Shaping an antibody interface against a BON domain protein

The surface covered by this antibody Fv lay on a BON domain-containing protein from the Pseudomonas syringae group. It ran from strands bearing charged side chains, across the partly hydrophobic C-terminal stretch, to a helix with an exposed tryptophan and nearby arginines. All structures and effects described here were computational predictions, evaluated at the interface, and none was measured.

Target sequence: MGLDNLLVIRSKVDIQDIKRLIEEALARSSELDPTRIRICADGDQVKLEGTVHRWRERKAVEHIAWAVPGVKHVENHLLIT

Starting design: VH: EVQLQESGPGLVKPSETLSLTCTVSGFSVTSYLVSWVRQPPGKGLEWLGVMFVLGEAHYNSVFKSRLTISKDNSKNQVSLKLSSVTAADTAVYYCARINSDSLYLDYWGQGTLVTVSS VL: DIVLTQSPDSLAVSLGERATINCRASESLDDDGVKLLHWFQQKPGQPPKLLIYRASERASGIPDRFSGSGSRTDFTLTISSLQAEDVAVYYCHQSITVQTTFGGGTKVEIK

Predicted starting complex, target first:
């Protein structure tokens, strides 16, 4: 029985969906410049880095990441320009 | 437990390149941002730049044309190169970790004095 | 760049007396209720050591005689009862922008 195979398959799909969903949500925001934000998704863990213009935008990007189903940890490395 | 340590030559000739390495322990350069800061003797602190966890760097615009910051994840190191140095570049050079919550420099290395002299 | 102006440049205070250090920023350091102004102590031959973060929060291991206050552009570090080991240079530091800057420092000495 391939339980390990099922977990690997789910993990792969979750990773691709997570990054894409975050990118799509960022693109819908009129306040954020998604080209200045880098997203790295590794399993259920997300790293955010790059720059935003205000402190509240830093929180907004983090909230967007947390709102995506399957995200269990977010590292916020965004700086403000 | 969290430690940063700067290393490199203490004496550099004018017009040459200053090269330093920050070796960290107690945390990973893949999980925290590291900045370089310098302090000329008897003077204040001057931020030089920051290394992001994914490998990009951001520089103080004053130094950008002469400054390169790089990293080696496998050695847990961040390096600094400053080209075309003059006596004005004589300083104690520090690396420091950026706090993730409020972005202040929470842990500092002991610093290394680099003297630019003929 | 955000300029941080500290006053005074130096301060002589008797042991047990109050020392007050000011930092004025060229722009507000408040954003969304967060005050991105921090204080460091530096003794000769040592790196800076964090004292206060977010204007008023004491870092771990910092004695309660150190306190910070202020908002927007005007911030204050207070040492309520100066001890001999508090002789140092004190710097304010802003993290509201990636082009992070420091104040010019305030040297505190025993009178």
């Amino acid at each position: 029985m391939g339980l390990d195979n099922l977990l690997v398959i789910r993990s792969k799909v979750d990773i691709q969906d997570i990054k894409r969903l975050i990118e799509e949500a960022l693109a819908r925001s009129s306040e954020l410049d998604p080209t200045r934000i880098r997203i790295c998704a590794d399993g259920d863990q997300v790293k955010l880095e790059g720059t935003v213009h205000r402190w509240r935008e830093r929180k907004a990007v983090e909230h967007i990441a947390w709102a995506v189903p399957g995200v269990k940890h977010v590292e916020n490395h965004l700086l403000i320009t | 437990e969290v430690q940063l340590q700067e290393s490199g030559p203490g004496l550099v000739k004018p017009s040459e390149t200053l090269s330093l390495t920050c070796t960290v322990s107690g945390f990973s350069v893949t999980s925290y941002l590291v900045s370089w800061v310098r302090q000329p003797p008897g003077k204040g602190l001057e931020w030089l730049g920051v290394m992001f966890v994914l490998g990009e760097a951001h520089y103080n615009s004053v130094f950008k044309s002469r400054l390169t910051i790089s990293k080696d994840n496998s050695k847990n190191q961040v390096s600094l190169k400053l080209s075309s140095v003059t006596a004005a570049d004589t300083a104690v050079y520090y690396c420091a970790r950026i706090n993730s919550d409020s972005l202040y420099l929470d842990y500092w290395g002991q610093g290394t004095l680099v003297t630019v002299s003929s | 760049d955000i300029v941080l102006t500290q006053s005074p440049d130096s301060l002589a205070v008797s042991l047990g007396e109050r020392a007050t250090i000011n930092c004025r920023a060229s722009e507000s350091l408040d954003d969304d209720g967060v005050k991105l102004l921090h204080w460091f102590q530096q003794k000769p031959g040592q790196p800076p050591k964090l004292l206060i973060y977010r204007a008023s929060e004491r870092a771990s291991g910092i004695p309660d005689r150190f306190s910070g206050s202020g908002s927007r552009t005007d911030f204050t570090l207070t040492i309520s009862s100066l001890q001999a080991e508090d002789v140092a240079v004190y710097y304010c530091h802003q993290s509201i922008t990636v082009q992070t800057t420091f104040g010019g420092g305030t040297k505190v000495e025993i009178k």

Numbering is sequential along each chain. Binder residues are marked VH or VL, and unmarked residues belong to the target. At the start, VH CDR-H1 and CDR-H2 lay against R38, K47, E49, H77 and L79. CDR-H3 and CDR-L1 met around W55, and CDR-L3 ran beside I80 and T81. Each step made one swap in the running best, initially the starting design.

The first swap, VH L103A in CDR-H3, was computed to be unfavorable. Leucine had packed against W55, R58 and L79, whereas alanine only grazed W55 and L79. A methyl group was probably too small to fill the space between these large side chains, and leucine stayed.

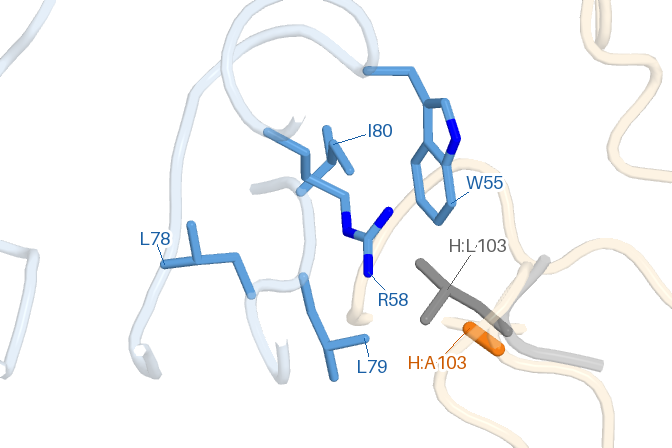
VH L103A near W55, R58 and L79, with the old side chain gray, the new one orange and target residues blue. In every panel, a dashed line is a polar contact in that particular model; only those that persist from model to model count as bonds in the text.

With VH L54Y in CDR-H2, computed binding was about unchanged. Tyrosine kept leucine's packing on C40 and E49 and its backbone hydrogen bond to E49, and also reached R38. However, VH V50, V53 and E56 lost packing, which may have offset the gain. The swap was not kept.

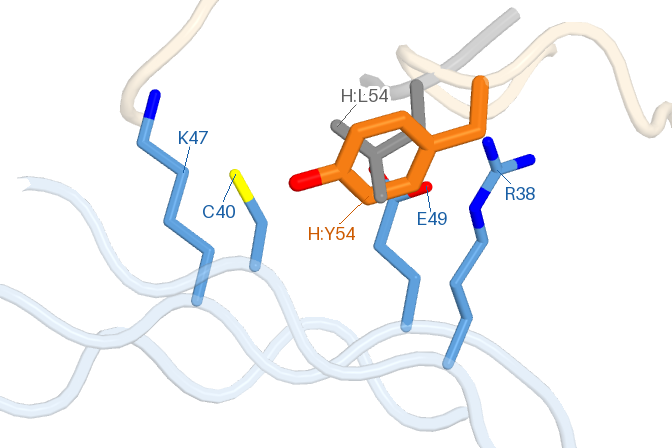
VH L54Y beside R38, C40, K47 and E49.

Next door, VH V53L left the modelled interface about as good as before. Both residues touched H77 and made a backbone hydrogen bond to E49, and the longer leucine added packing on K47 and E49. Elsewhere, VH S31 gained a hydrogen bond to K47 while VL D32 lost its salt bridge to K59. With no net benefit, valine remained.

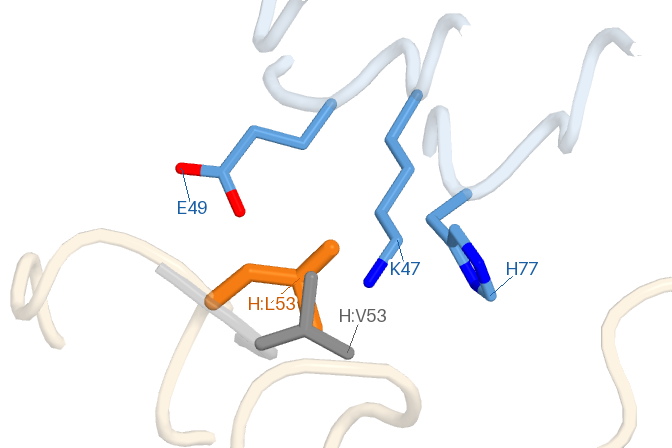
VH V53L with K47, E49 and H77.

VH S102N in CDR-H3 was expected to have little effect on affinity. Serine and asparagine alike only brushed W55, so exchanging one small polar group for another at this fringe position apparently mattered little. The running best was unchanged.

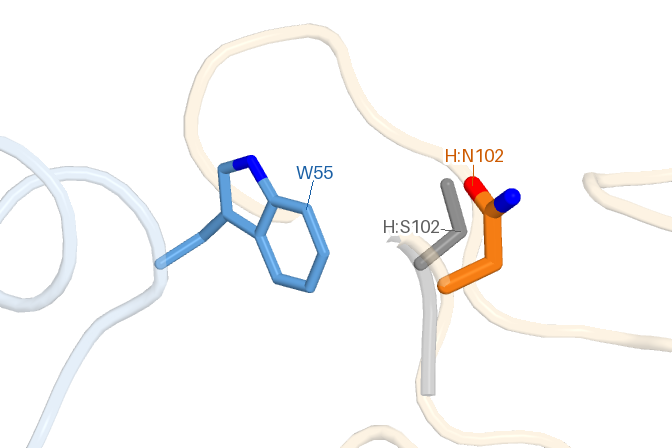
VH S102N next to W55.

The modelled interface deteriorated with VH F52D in CDR-H2. The phenyl ring had rested on E49, G50 and L79, but aspartate made only glancing contact with T51 and L79, and the backbone hydrogen bond from VH T30 to K47 disappeared. The likely cost was replacing a broad nonpolar face with a short, charged group near a leucine and an acidic residue. Phenylalanine was retained.

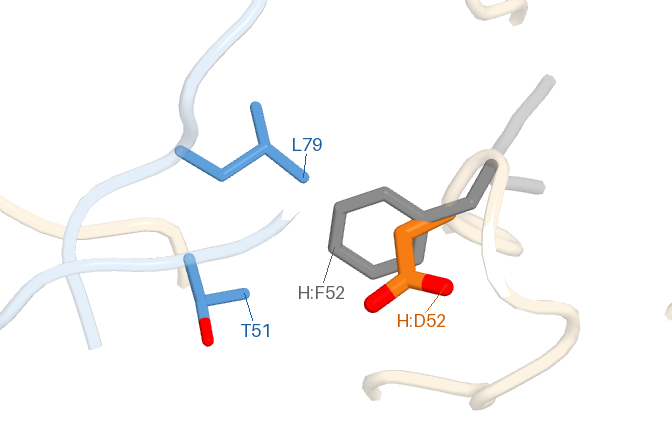
VH F52D near T51 and L79, with the old binder laid onto the new pose.

VH V50I, also in CDR-H2, was expected to reduce affinity. Either side chain packed on L79, but with isoleucine present, VH E56 lost its packing on R38 and lay near the like-charged E49. The extra carbon may have crowded the loop without reaching anything new, and the swap was dropped.

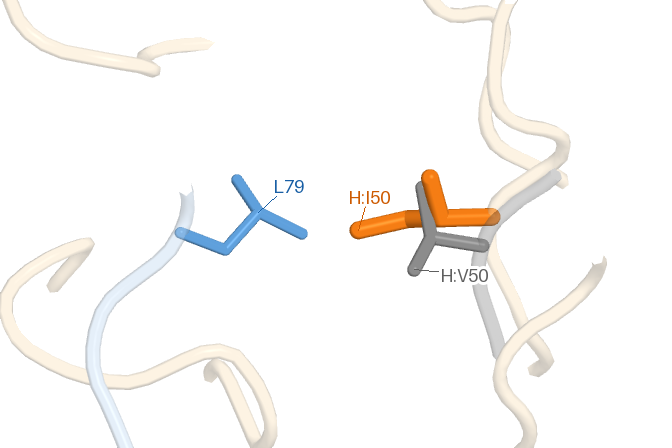
VH V50I against L79.

Computed binding went up with VH T30W in CDR-H1. Threonine had offered only a backbone hydrogen bond to K47. Tryptophan preserved that bond and packed against the lysine as well. Lysine has a long hydrocarbon stem below its charge, and a broad indole ring is plausibly well suited to covering it. This design became the running best.

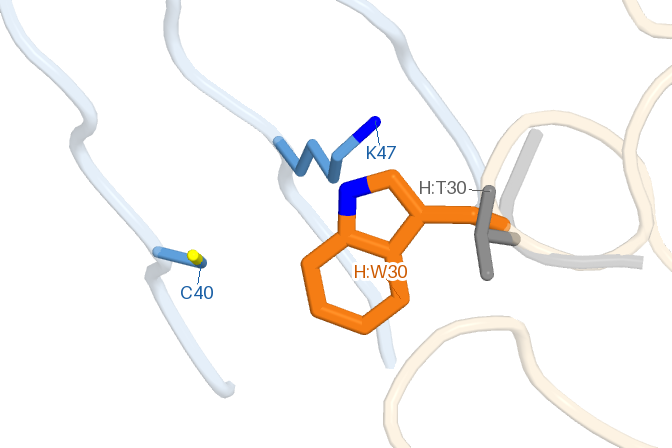
VH T30W beside C40 and K47.

In CDR-L3, VL T97N was computed to be favorable. Threonine had scarcely reached I80, whereas asparagine packed on T81, the target's C-terminal residue. Its slightly longer, polar side chain probably suited this polar chain end, although no new hydrogen bond appeared. The swap was carried forward with VH W30.

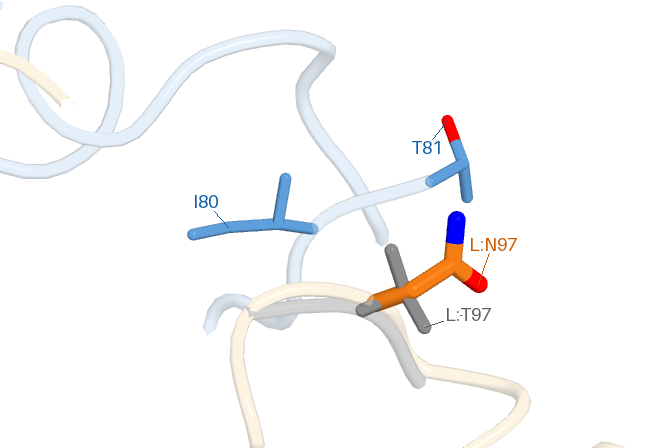
VL T97N near I80 and T81.

VL D32Y in CDR-L1 sent computed binding down. Tyrosine packed on R56 just as aspartate had, and VL V98 gained packing on I80, so the contacts alone did not explain the decline. One possibility was the loss of a negative charge facing the basic patch of R54, R56 and K59. Aspartate stayed.

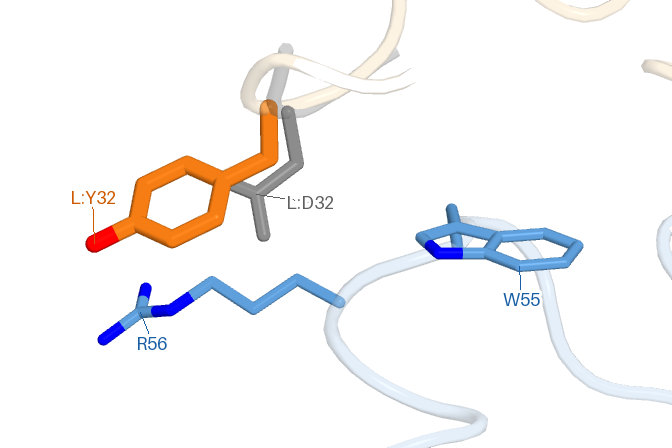
VL D32Y with W55 and R56.

With VH L103M, the modelled interface deteriorated sharply. Methionine still packed on W55 and L79 but traded R58 for H77, and VH V50 lost contact with L79. These shifts seemed modest for so large an effect. Perhaps a flexible, unbranched chain filled the site less snugly than compact leucine, which was retained.

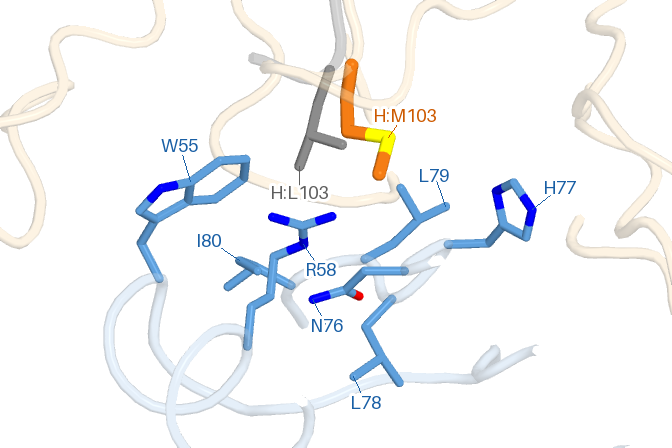
VH L103M among W55, R58, H77 and L79.

VH G55L in CDR-H2 was computed to be unfavorable. Glycine had hardly touched E49, while leucine packed on R38 and E49 and made a backbone hydrogen bond to E49. In exchange, VH V50, VH E56 and VL N97 lost their packing on L79, R38 and T81, respectively. Glycine permits turn shapes that other residues strain to adopt, so the local gain may have come at the expense of the overall fit. The swap was discarded.

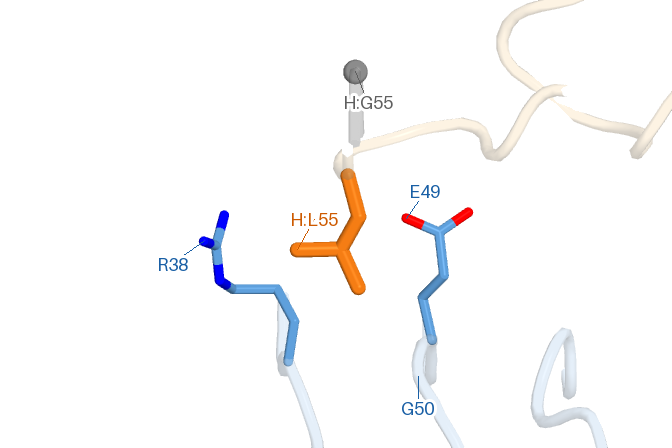
VH G55L beside R38, E49 and G50.

VH V50I was tried again, now alongside VH W30 and VL N97, and computed binding went down steeply. Isoleucine again packed on L79 as valine had. Other residues even gained contacts with R38, C40 and H77, which left the decline unexplained. Two unfavorable results in different backgrounds suggested little room beyond valine, which remained.

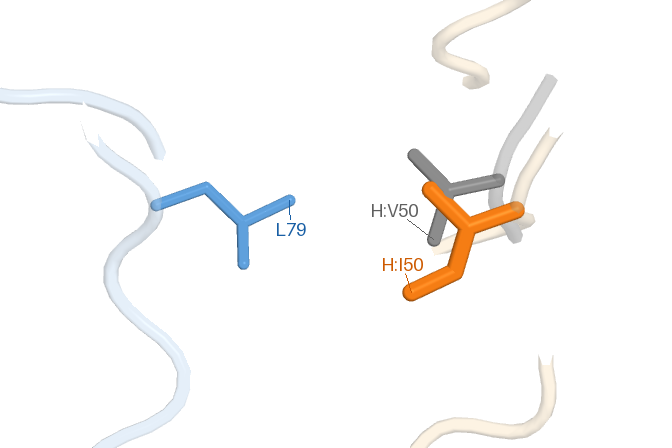
VH V50I and L79 in the design carrying VH W30 and VL N97.

VH W30F was expected to reduce affinity. Phenylalanine kept both the backbone hydrogen bond and the packing on K47, so the difference presumably lay in how much of the lysine each ring covered. Tryptophan, with the larger face, stayed in the running best.

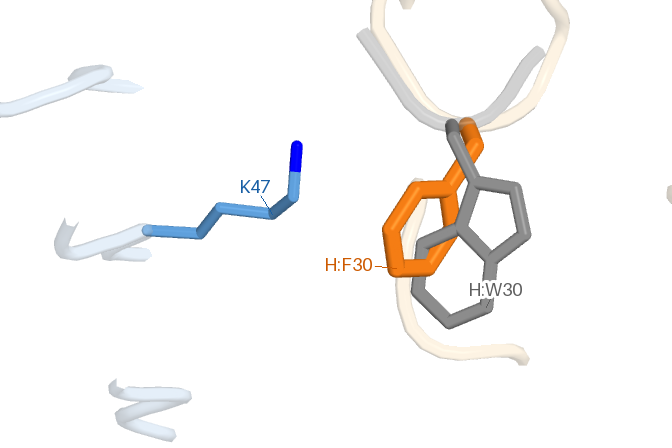
VH W30F against K47.

Computed binding held roughly steady with VH D101L in CDR-H3. Neither aspartate nor leucine did more than skim W55 and R58. A charge could apparently be exchanged for a hydrophobic group here because neither engaged the target closely. The swap was not adopted.

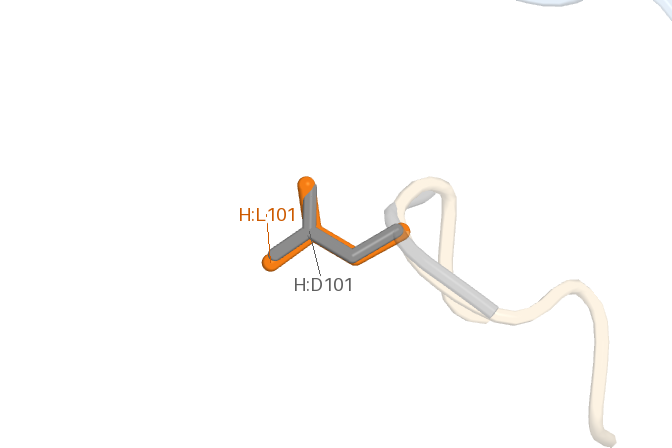
VH D101L, with no target residue close enough to be drawn.

The modelled interface improved with VH L103I. Like leucine, isoleucine packed on W55 and L79, but it reached I80 in place of R58. Elsewhere, VH S100 gained a hydrogen bond to H77, VL D32 a salt bridge to R54 and VH L54 packing on R38, while VH V50 lost its contact with L79. Methionine had also given up R58, so leaving that residue could not alone explain the benefit. More likely, a side chain branched close to the backbone fitted the hydrophobic cluster better than leucine, short alanine or flexible methionine. This became the running best.

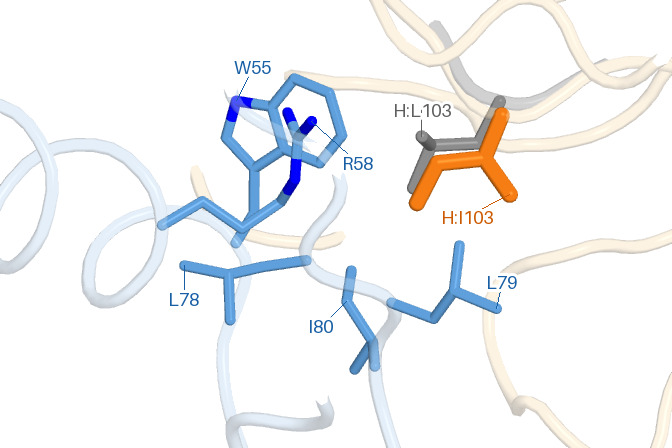
VH L103I among W55, R58, L79 and I80.

The same swap in CDR-L1, VL L36I, was expected to reduce affinity. Both isomers packed on W55, and no other contact changed to account for the result. The position of the branch may have determined how closely the side chain met the indole, and leucine was kept.

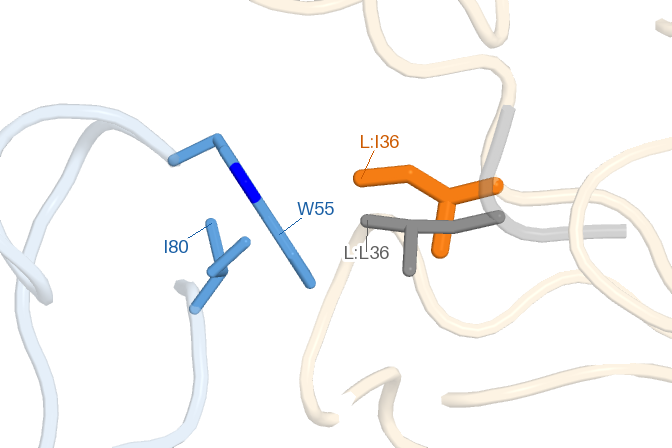
VL L36I near W55 and I80.

VH F52Y was computed to be about neutral. Tyrosine preserved the ring's packing on E49, G50 and L79 and added a hydrogen bond to the G50 backbone, while VH L54 lost its packing on R38. Set beside the aspartate result, this suggested that the ring mattered and the hydroxyl was optional. Phenylalanine remained.

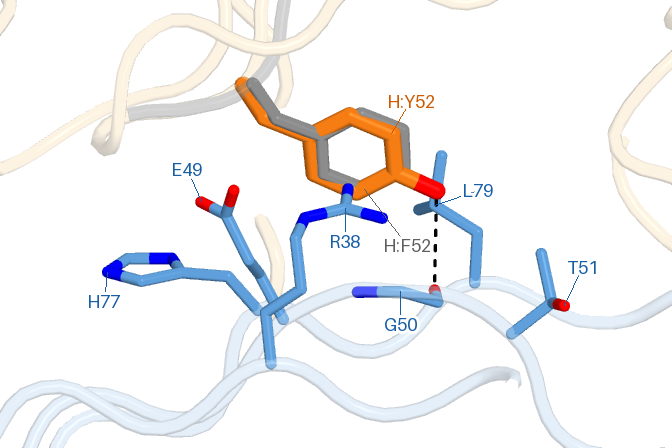
VH F52Y with E49, G50 and L79.

VH D101T made no clear difference to computed binding. Threonine, like aspartate and leucine, stayed at the margins of W55 and R58, again suggesting a tolerant position. The running best did not change.

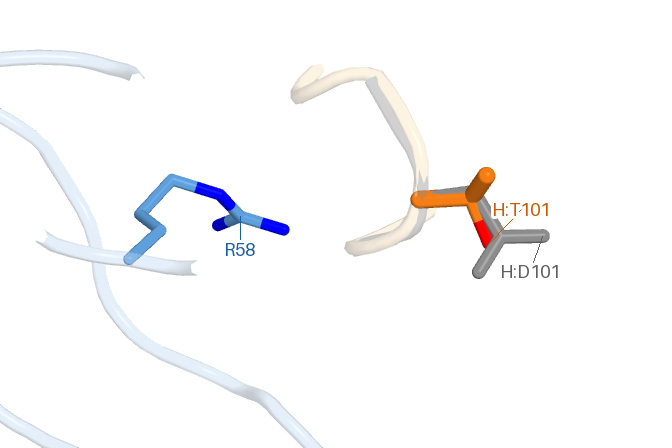
VH D101T near R58.

The best design overall carried VH T30W, VH L103I and VL T97N. Its computed binding was far better than that of the starting design, and its interface was predicted with confidence.

Final design: VH: EVQLQESGPGLVKPSETLSLTCTVSGFSVWSYLVSWVRQPPGKGLEWLGVMFVLGEAHYNSVFKSRLTISKDNSKNQVSLKLSSVTAADTAVYYCARINSDSIYLDYWGQGTLVTVSS VL: DIVLTQSPDSLAVSLGERATINCRASESLDDDGVKLLHWFQQKPGQPPKLLIYRASERASGIPDRFSGSGSRTDFTLTISSLQAEDVAVYYCHQSINVQTTFGGGTKVEIK

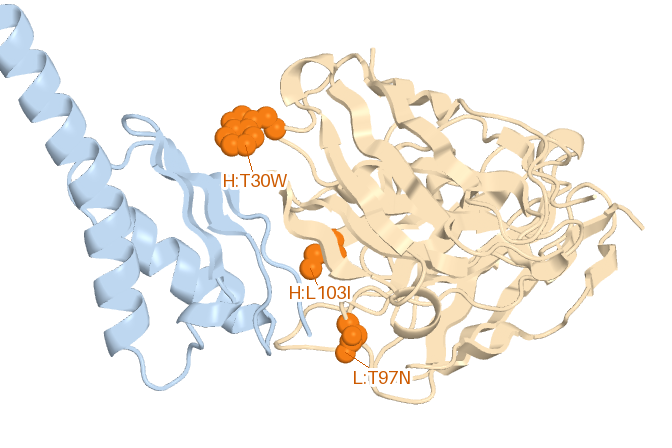
The whole final complex, with the target pale blue, the binder pale orange and the side chains that differ from the start shown as orange spheres.

For this target, the predictions favored closely fitted nonpolar side chains around W55, L79 and I80. That meant isoleucine at VH 103, leucine at VL 36, valine rather than isoleucine at VH 50, and an aromatic ring at VH 52 spanning E49, G50 and L79. At the edges, they favored tryptophan at VH 30 over K47 and C40, asparagine at VL 97 against T81, and aspartate at VL 32 facing R54 and R56. Backbone hydrogen bonds from VH 30, 31, 53, 54 and 100 and from VL 98 were part of the final model, while VH 101 and 102 tolerated the swaps tried.

The predictions argued against shrinking or unbranching VH 103, putting aspartate at VH 52, replacing the glycine at VH 55 with bulky leucine, or trading the acid at VL 32 for tyrosine. They also warned against assuming that similar hydrophobic residues were interchangeable, or that added contacts meant a better modelled interface.